The target is a TfoX N-terminal domain-containing protein from Maritalea myrionectae, possibly just one domain of it: MGKSTRVEIPDQQLAAFDHLVERFADIERKGKTSPYTSVNGHMFSLLGKDGVLGIRLSKADQATFRAQYESGDFIQHGAVMRDYVKVPDDLLLDITAMVPWFEKSHQHAQSLKPK

The starting binder is an antibody Fv with a heavy and a light chain: VH: EVQLQESGPSLVKPSQTLSLTCSVTGDSIDDNLWSWIRKFPGNKLEYMGYILDEELTNYHPSLKSRISITRDTSKNQYYLQLNSVTTEDTATYYCARAPPFYWGQGTSVTVSS VL: DIVLTQSPATLSVTPGDSVSLSCRASQSFESPLHWYQQKSHESPRLLIKYVKELASGIPSRFSGSGSGTDFTLSINSVETEDFGMYFCQQNINFKLTFGGGTKLEIK

Co-folded model of the target and the binder:
Amino acid sequence: MGKSTRVEIPDQQLAAFDHLVERFADIERKGKTSPYTSVNGHMFSLLGKDGVLGIRLSKADQATFRAQYESGDFIQHGAVMRDYVKVPDDLLLDITAMVPWFEKSHQHAQSLKPK
Amino acid sequence: EVQLQESGPSLVKPSQTLSLTCSVTGDSIDDNLWSWIRKFPGNKLEYMGYILDEELTNYHPSLKSRISITRDTSKNQYYLQLNSVTTEDTATYYCARAPPFYWGQGTSVTVSS
Amino acid sequence: DIVLTQSPATLSVTPGDSVSLSCRASQSFESPLHWYQQKSHESPRLLIKYVKELASGIPSRFSGSGSGTDFTLSINSVETEDFGMYFCQQNINFKLTFGGGTKLEIK
Repeated sequence: MGKSTRVEIPDQQLAAFDHLVERFADIERKGKTSPYTSVNGHMFSLLGKDGVLGIRLSKADQATFRAQYESGDFIQHGAVMRDYVKVPDDLLLDITAMVPWFEKSHQHAQSLKPK
Repeated sequence: EVQLQESGPSLVKPSQTLSLTCSVTGDSIDDNLWSWIRKFPGNKLEYMGYILDEELTNYHPSLKSRISITRDTSKNQYYLQLNSVTTEDTATYYCARAPPFYWGQGTSVTVSS
Repeated sequence: DIVLTQSPATLSVTPGDSVSLSCRASQSFESPLHWYQQKSHESPRLLIKYVKELASGIPSRFSGSGSGTDFTLSINSVETEDFGMYFCQQNINFKLTFGGGTKLEIK
């Protein structure tokens, strides 16, 4: 069925994302072909079908992130996701460096009005 | 090829609930965002909202108090409920896979006494 | 919260004419601007995605251009099958909005 129309995420990026999420007991990884996380009805991370991770951050943390890493627009499902930063592959694969950013993303989403 | 087909009543009385079903073949609804769009008389399109999962829905602000989009992954179907309809809800309703690159055929709904 | 204003509302042409349809956004954005065609009694169909990328099966007489707030759908040498409604659509943070449409009709 989805074989001819579905792009599979590279194994390395998928494994890295799964290991990252596993570091957090209160976060469930959802999605089959494009994994994501959410809290209180707010998505805060998405691993796109192209293997690119985006995380939702506060405006201040977005500015800090972009000062430290090359990050372009995060575009998925025909949409530009302005509240998200695009995580470089090297950062995704460096769990020690990635965990603090993932935590900031989670905390930001928790601060939003629950849906 | 993904195919979407709307079904439901063509006539609903004011104050009642409009309930529509989208049946999907050629793709699984537990992937992607699945949406409802309507076209009013006069050819204006309104994006009503989408569902990604049971906790992740998003609705047009003007509809938030009376719209619900749900799914049944075992039937590969998703649903629109629009409460307290008025004649202003008369429209052709489409289901679509977001971004709306794939549309159903549409189902015409009239809200009238 | 992005408003898309399409102009003109109606465009009357003779087959063989070349035309341009305008879509203006209330705020500047990049790339997630899409164009759809809807003929009478049919569902909308995708013509152009991401400003300029032609959708599968769409004839090369259709093209898209623009950036910032100003976007254009062009049809080189209109054919009789091209008459109908044309909509632009933006997709920022999944808060999708459509333009009001341009009706392309035979003169």

The site is mostly loops. At the outset, both CDR3s meet the target loop from H77 to R82, heavy-chain acids face the target's R6, K30 and K32, and heavy-chain leucines rest on its strand residues Y36 and M43. Numbering is sequential along each chain. Binder residues are marked heavy or light, and unmarked residues are the target's. Every structure and binding outcome here is computed, not measured.

## Step 1: heavy 99

Should heavy P99S be avoided?

Result: In this parent sequence, yes; predicted binding drops sharply. Heavy P99, in CDR-H3, lies against H77 and G78, while the serine variant finds no reliable pose. This arrangement may need the proline's ring for packing or stiffness.

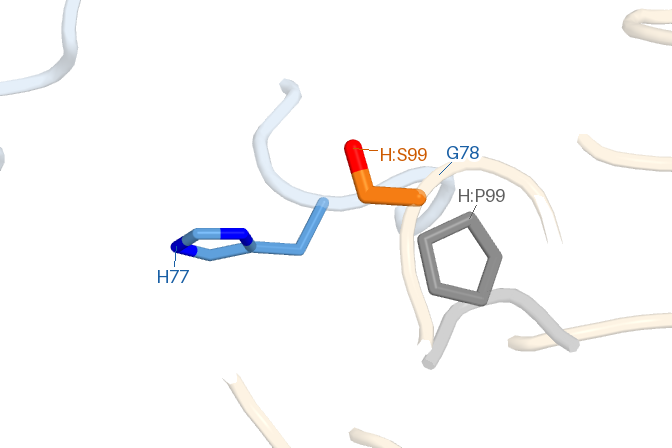
Heavy P99S laid onto the earlier pose beside H77 and G78, with the old side chain gray, the new orange and target residues blue. Here and below, any dashes link polar atoms that lie close in one sampled model; only those that persist from model to model count as bonds in the text.

## Step 2: heavy 52

How would you characterise the effect of heavy L52T?

Result: Very unfavourable; modelled binding suffers. Heavy L52, in CDR-H2, rests on Y36, and with threonine the complex becomes uncertain. A shorter, more polar side chain probably covers that aromatic ring poorly.

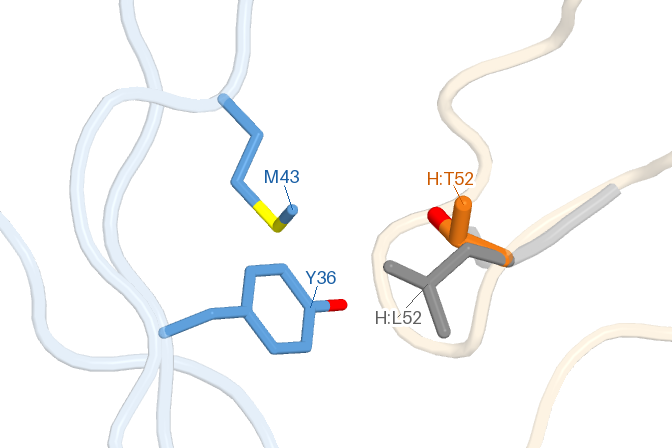
Heavy L52T laid onto the earlier pose near Y36 and M43.

## Step 3: light 27 and 94

Does light Q27R with light F94Y help or hurt?

Result: It hurts predicted binding badly. Light Q27 (CDR-L1) grazes R82, and light F94 (CDR-L3) packs against H77, A79 and M81. No convincing pose remains. Arginine might repel R82, or tyrosine might bury an unpartnered hydroxyl; we cannot separate the two.

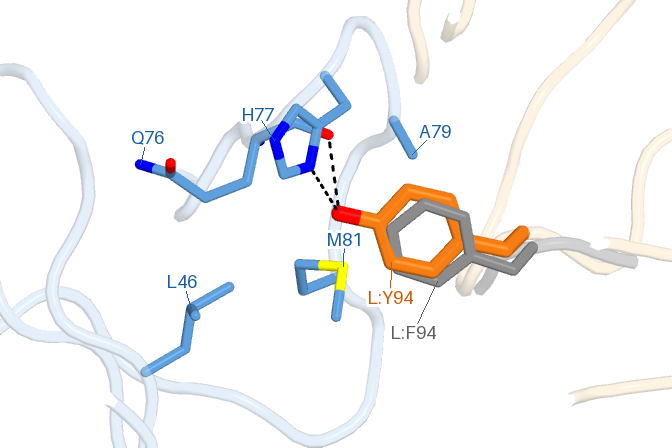
Light F94Y with L46, Q76, H77, A79 and M81.

## Step 4: light 93 and 94

Is this binder improved by light N93D with light F94W?

Result: It appears so; predicted binding improves. In CDR-L3, light D93 keeps the asparagine's hydrogen bonds to the V80 and R82 backbone, trading contact with M81 for packing and a salt bridge with R82. Light W94 keeps the phenylalanine's partners, reaches M43, L46 and Q76, and hydrogen-bonds to the Q76 backbone. Both suit their surroundings, though neither earns sole credit.

The pose also shifts: heavy D30 swaps its salt bridge from K32 to R6, heavy D31 leaves T33, and heavy L52 meets H77. Both mutations enter the parent sequence.

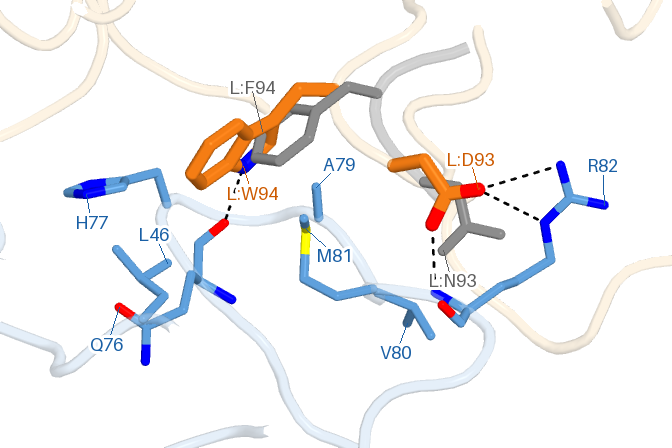
Light F94W and N93D with L46, Q76, H77 and A79 to R82.

## Step 5: heavy 52

How does heavy L52H alter the interaction with the target?

Result: The predicted interaction is greatly diminished. Heavy L52 now sits against H77, its backbone bonded to T33. With histidine, no dependable pose emerges, perhaps because a flat, polar ring cannot replace leucine's nonpolar packing.

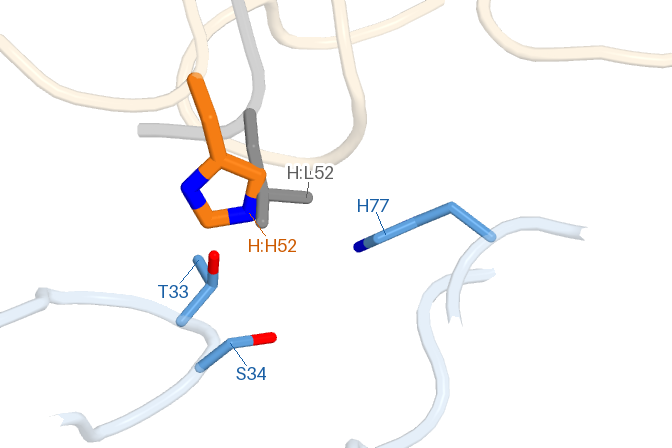
Heavy L52H with T33, S34 and H77.

## Step 6: light 91 and 94

Should light N91L with light W94F be avoided?

Result: Yes, computed binding drops steeply, and the pose is uncertain. Light N91, in CDR-L3, touches A79 and hydrogen-bonds to the G78 backbone, a bond leucine's side chain cannot make. Phenylalanine lacks tryptophan's reach and the ring NH that can bond to Q76. Either loss could be responsible.

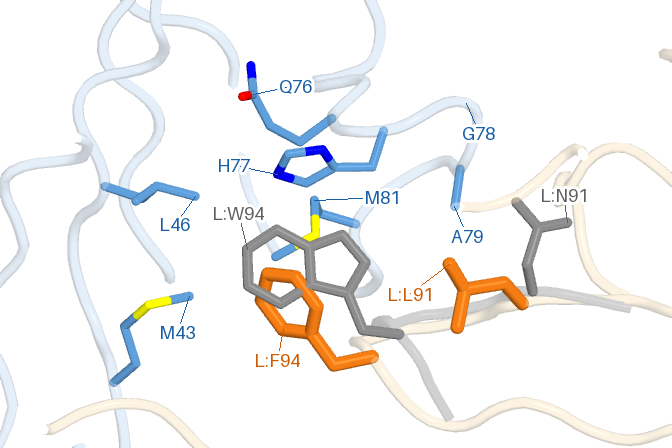
Light W94F and N91L with M43, L46, Q76 to A79 and M81.

## Step 7: heavy 27

How would you characterise heavy D27A?

Result: Neutral; predicted binding is essentially unaltered. Heavy D27, in CDR-H1, originally paired with R6 but has no lasting contact in this parent sequence, so its charge seems dispensable. Alanine only brushes S4 and is not kept.

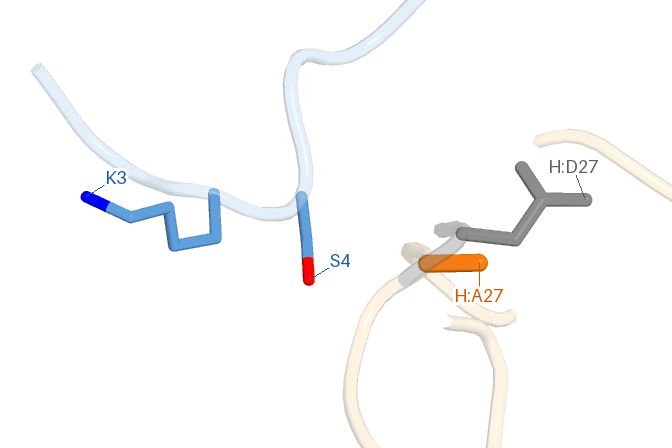
Heavy D27A near K3 and S4.

## Step 8: heavy 56

Does heavy L56G help or hurt?

Result: It hurts modelled binding severely. Heavy L56, in CDR-H2, leans on Y36, and the glycine variant has no trustworthy pose. Removing the side chain presumably uncovers the tyrosine and may loosen the loop.

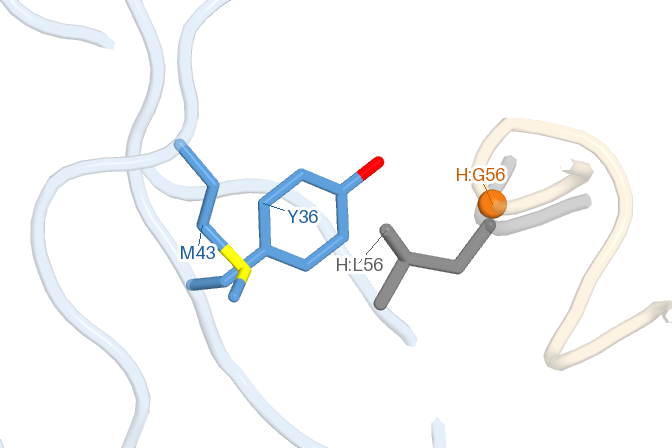
Heavy L56G with Y36 and M43.

## Step 9: heavy 52 and 56

Is this binder improved by heavy L52S with heavy L56G?

Result: It appears not; predicted binding worsens greatly. The leucines that cover H77 and Y36 are both gone, and the pose is unresolved. Since heavy L56G does comparable damage alone, we learn little about the serine.

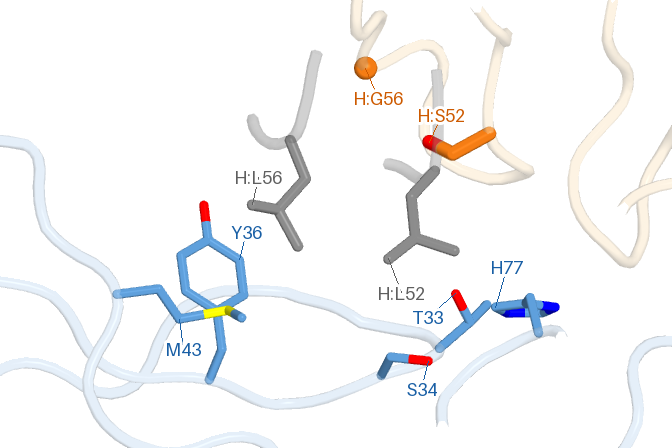
Heavy L52S and L56G with T33, S34, Y36, M43 and H77.

## Step 10: light 93

How does light D93E alter the interaction?

Result: The computed interaction is much diminished. Light D93 bonds to the V80 and R82 backbone while pairing with R82's charge. Glutamate keeps the charge yet yields no reliable pose, suggesting that one extra methylene spoils a close fit.

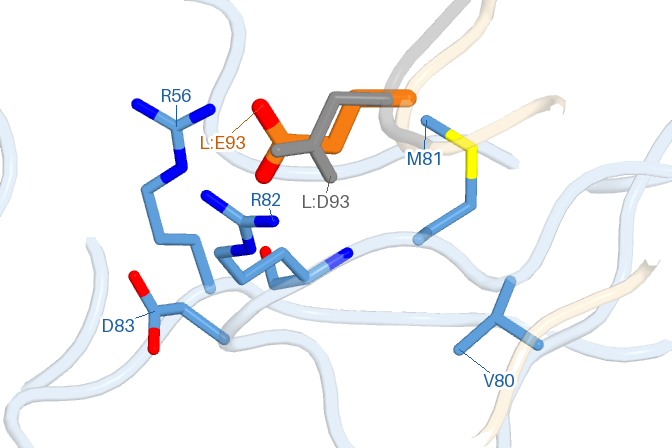
Light D93E with R56 and V80 to D83.

## Step 11: heavy 56

Should heavy L56P be avoided?

Result: Yes, predicted binding drops. Proline loses the leucine's contact with Y36 and finds no steady replacement. Heavy D31 gains a salt bridge with K49 and heavy D53 a hydrogen bond to T33, apparently without compensating. Like glycine, proline probably lacks the reach.

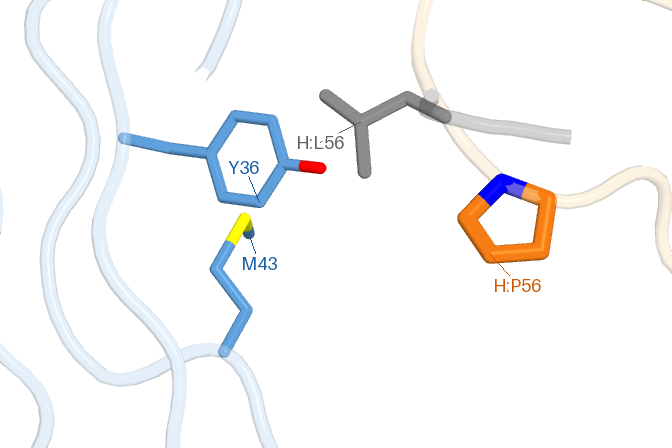
Heavy L56P with Y36 and M43.

## Step 12: heavy 53

How would you characterise heavy D53G?

Result: Unfavourable; modelled binding suffers. Heavy D53, in CDR-H2, nestles against G31 and hydrogen-bonds to the backbone of K32 and T33. A carboxylate suits a loop's exposed NH groups, and losing it may explain why the glycine variant has no clear pose.

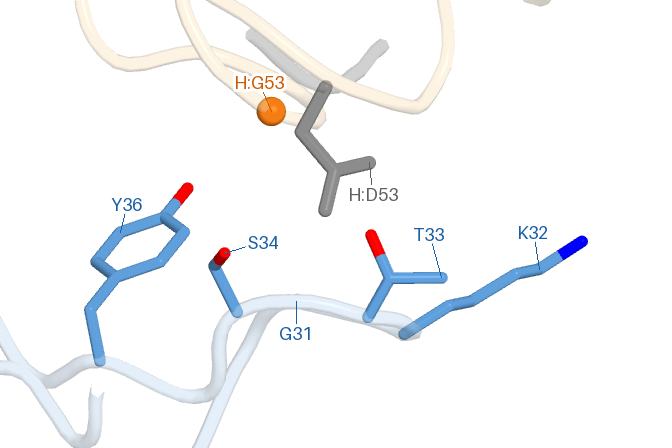
Heavy D53G with G31 to S34 and Y36.

## Step 13: heavy 99

In the current parent sequence, does heavy P99S help or hurt?

Result: It helps predicted binding. Heavy P99 now only skims H77 and G78, whereas serine makes a backbone-to-backbone hydrogen bond with G78. Unlike proline, serine has a backbone NH to offer. The reversal from step 1 plausibly reflects the shifted pose, where the ring has little packing to lose. Heavy S99 is carried forward.

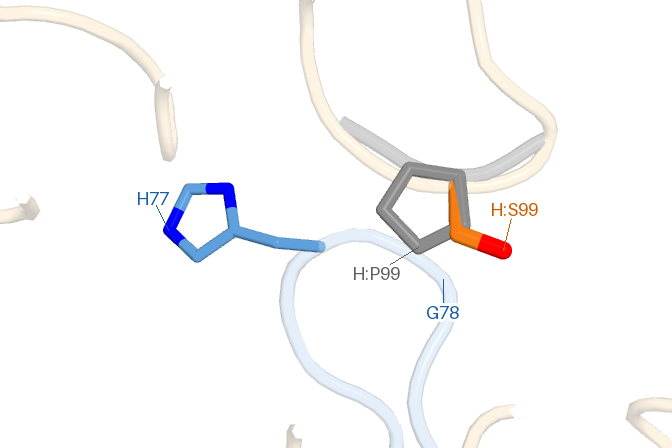
Heavy P99S with H77 and G78.

## Step 14: heavy 32 and 52

Is this binder improved by heavy N32S with heavy L52N?

Result: It appears not; computed binding worsens markedly, with no convincing pose. Heavy N32, in CDR-H1, hydrogen-bonds to H77, and heavy L52 packs against S34 and H77. Serine may be too short and asparagine too polar, but the blame cannot be divided.

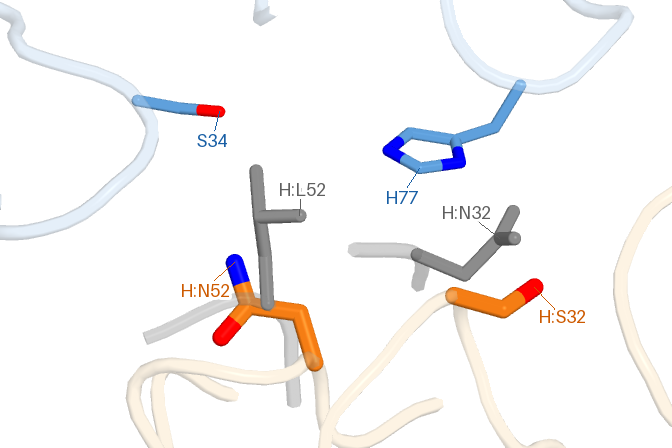
Heavy L52N and N32S with S34 and H77.

## Step 15: light 94

How does light W94Q alter the interaction?

Result: The predicted interaction is strongly diminished, and the pose becomes doubtful. Light W94 spans M43, L46, Q76, H77, A79 and M81. Glutamine can donate a hydrogen bond too, so the likely deficit is the broad ring against this largely nonpolar patch.

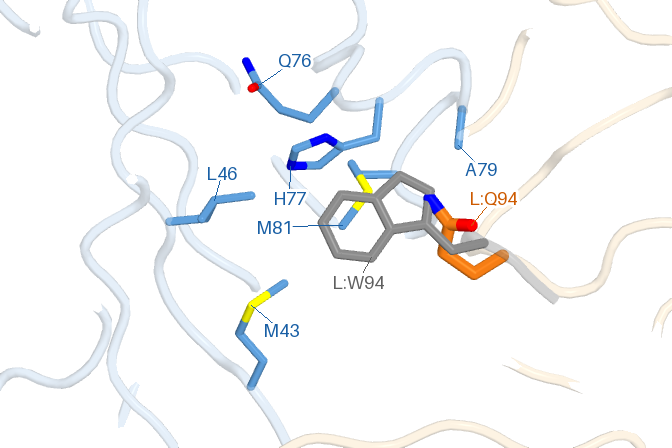
Light W94Q with M43, L46, Q76, H77, A79 and M81.

## Step 16: heavy 30

Should heavy D30E be avoided?

Result: No, it boosts predicted binding. In this parent sequence, heavy D30 (CDR-H1) only grazes R6, T33 and K49. Glutamate packs against R6, forms a salt bridge with it, and bonds to K49 through its own backbone; heavy S28 also meets R6. Here extra length seems to close a gap, and heavy E30 is kept.

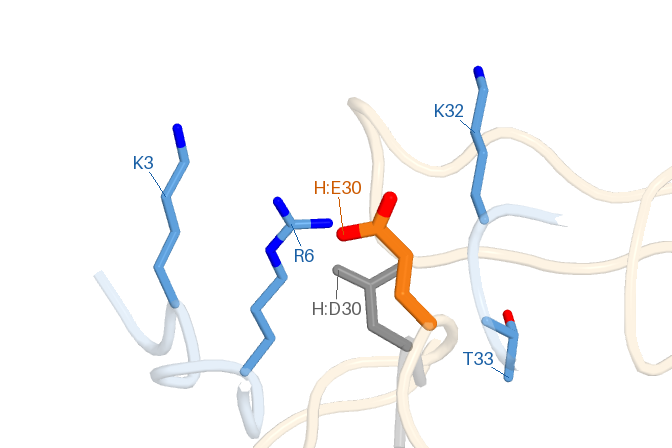
Heavy D30E with K3, R6, K32 and T33.

## Step 17: light 30 and 91

How would you characterise light E30D with light N91S?

Result: Favourable; modelled binding improves. Light E30, in CDR-L1, brushes V80, while aspartate makes no steady contact. Light N91 by now only packs against A79; serine keeps that contact and adds hydrogen bonds to the G78 and V80 backbone. Heavy S99 gains a backbone bond with H77. The contacts point to the compact light S91, but the mutations are tested only together, and both are kept.

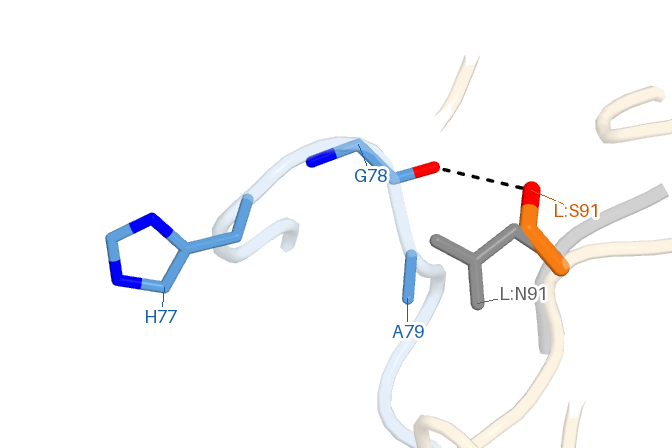
Light N91S with H77, G78 and A79.

## Step 18: light 91

Does light S91A help or hurt?

Result: It hurts predicted binding. Alanine preserves the A79 packing and V80 backbone bond but loses the bond to G78. New contacts, from heavy S99 to G78 and light W94 to H77, do not make up for it, so the serine's hydroxyl appears to matter.

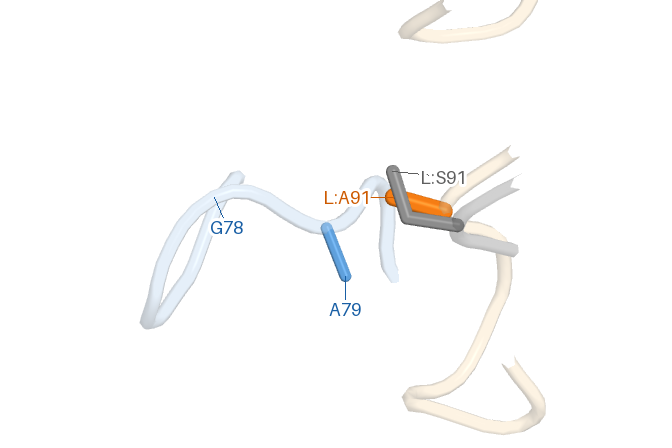
Light S91A with G78 and A79.

## What the target wants

The best design comes from step 17 and carries heavy D30E and P99S with light E30D, N91S, N93D and F94W. It has a confidently modelled interface and is predicted to bind far better than the start.

Its sequence: VH: EVQLQESGPSLVKPSQTLSLTCSVTGDSIEDNLWSWIRKFPGNKLEYMGYILDEELTNYHPSLKSRISITRDTSKNQYYLQLNSVTTEDTATYYCARASPFYWGQGTSVTVSS VL: DIVLTQSPATLSVTPGDSVSLSCRASQSFDSPLHWYQQKSHESPRLLIKYVKELASGIPSRFSGSGSGTDFTLSINSVETEDFGMYFCQQSIDWKLTFGGGTKLEIK

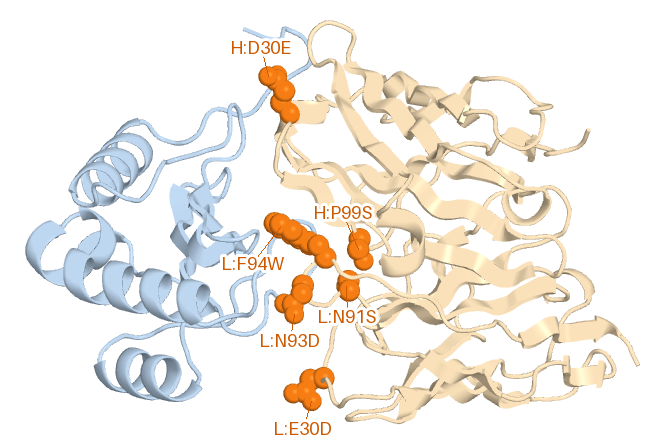
The whole final complex, target pale blue and binder pale orange, with changed side chains as orange spheres.

The predictions favour a binder that hydrogen-bonds along the backbone of the target's H77 to R82 loop, using a small hydroxyl side chain at light 91, a short acid beside R82 at light 93 and, in this pose, serine at heavy 99. They favour tryptophan at light 94 over M43, L46, A79 and M81, and leucines at heavy 52 and 56 against H77 and Y36. Acid length depends on location: aspartate at heavy 53 fits the G31 to S34 loop, while glutamate at heavy 30 reaches R6.

They argue against making those leucines shorter or polar, replacing the tryptophan with glutamine, lengthening light D93, or removing the polar groups of heavy D53 and light S91. Heavy 27 tolerates losing its charge. And as heavy 99 shows, a mutation's predicted effect can reverse once the rest of the interface changes.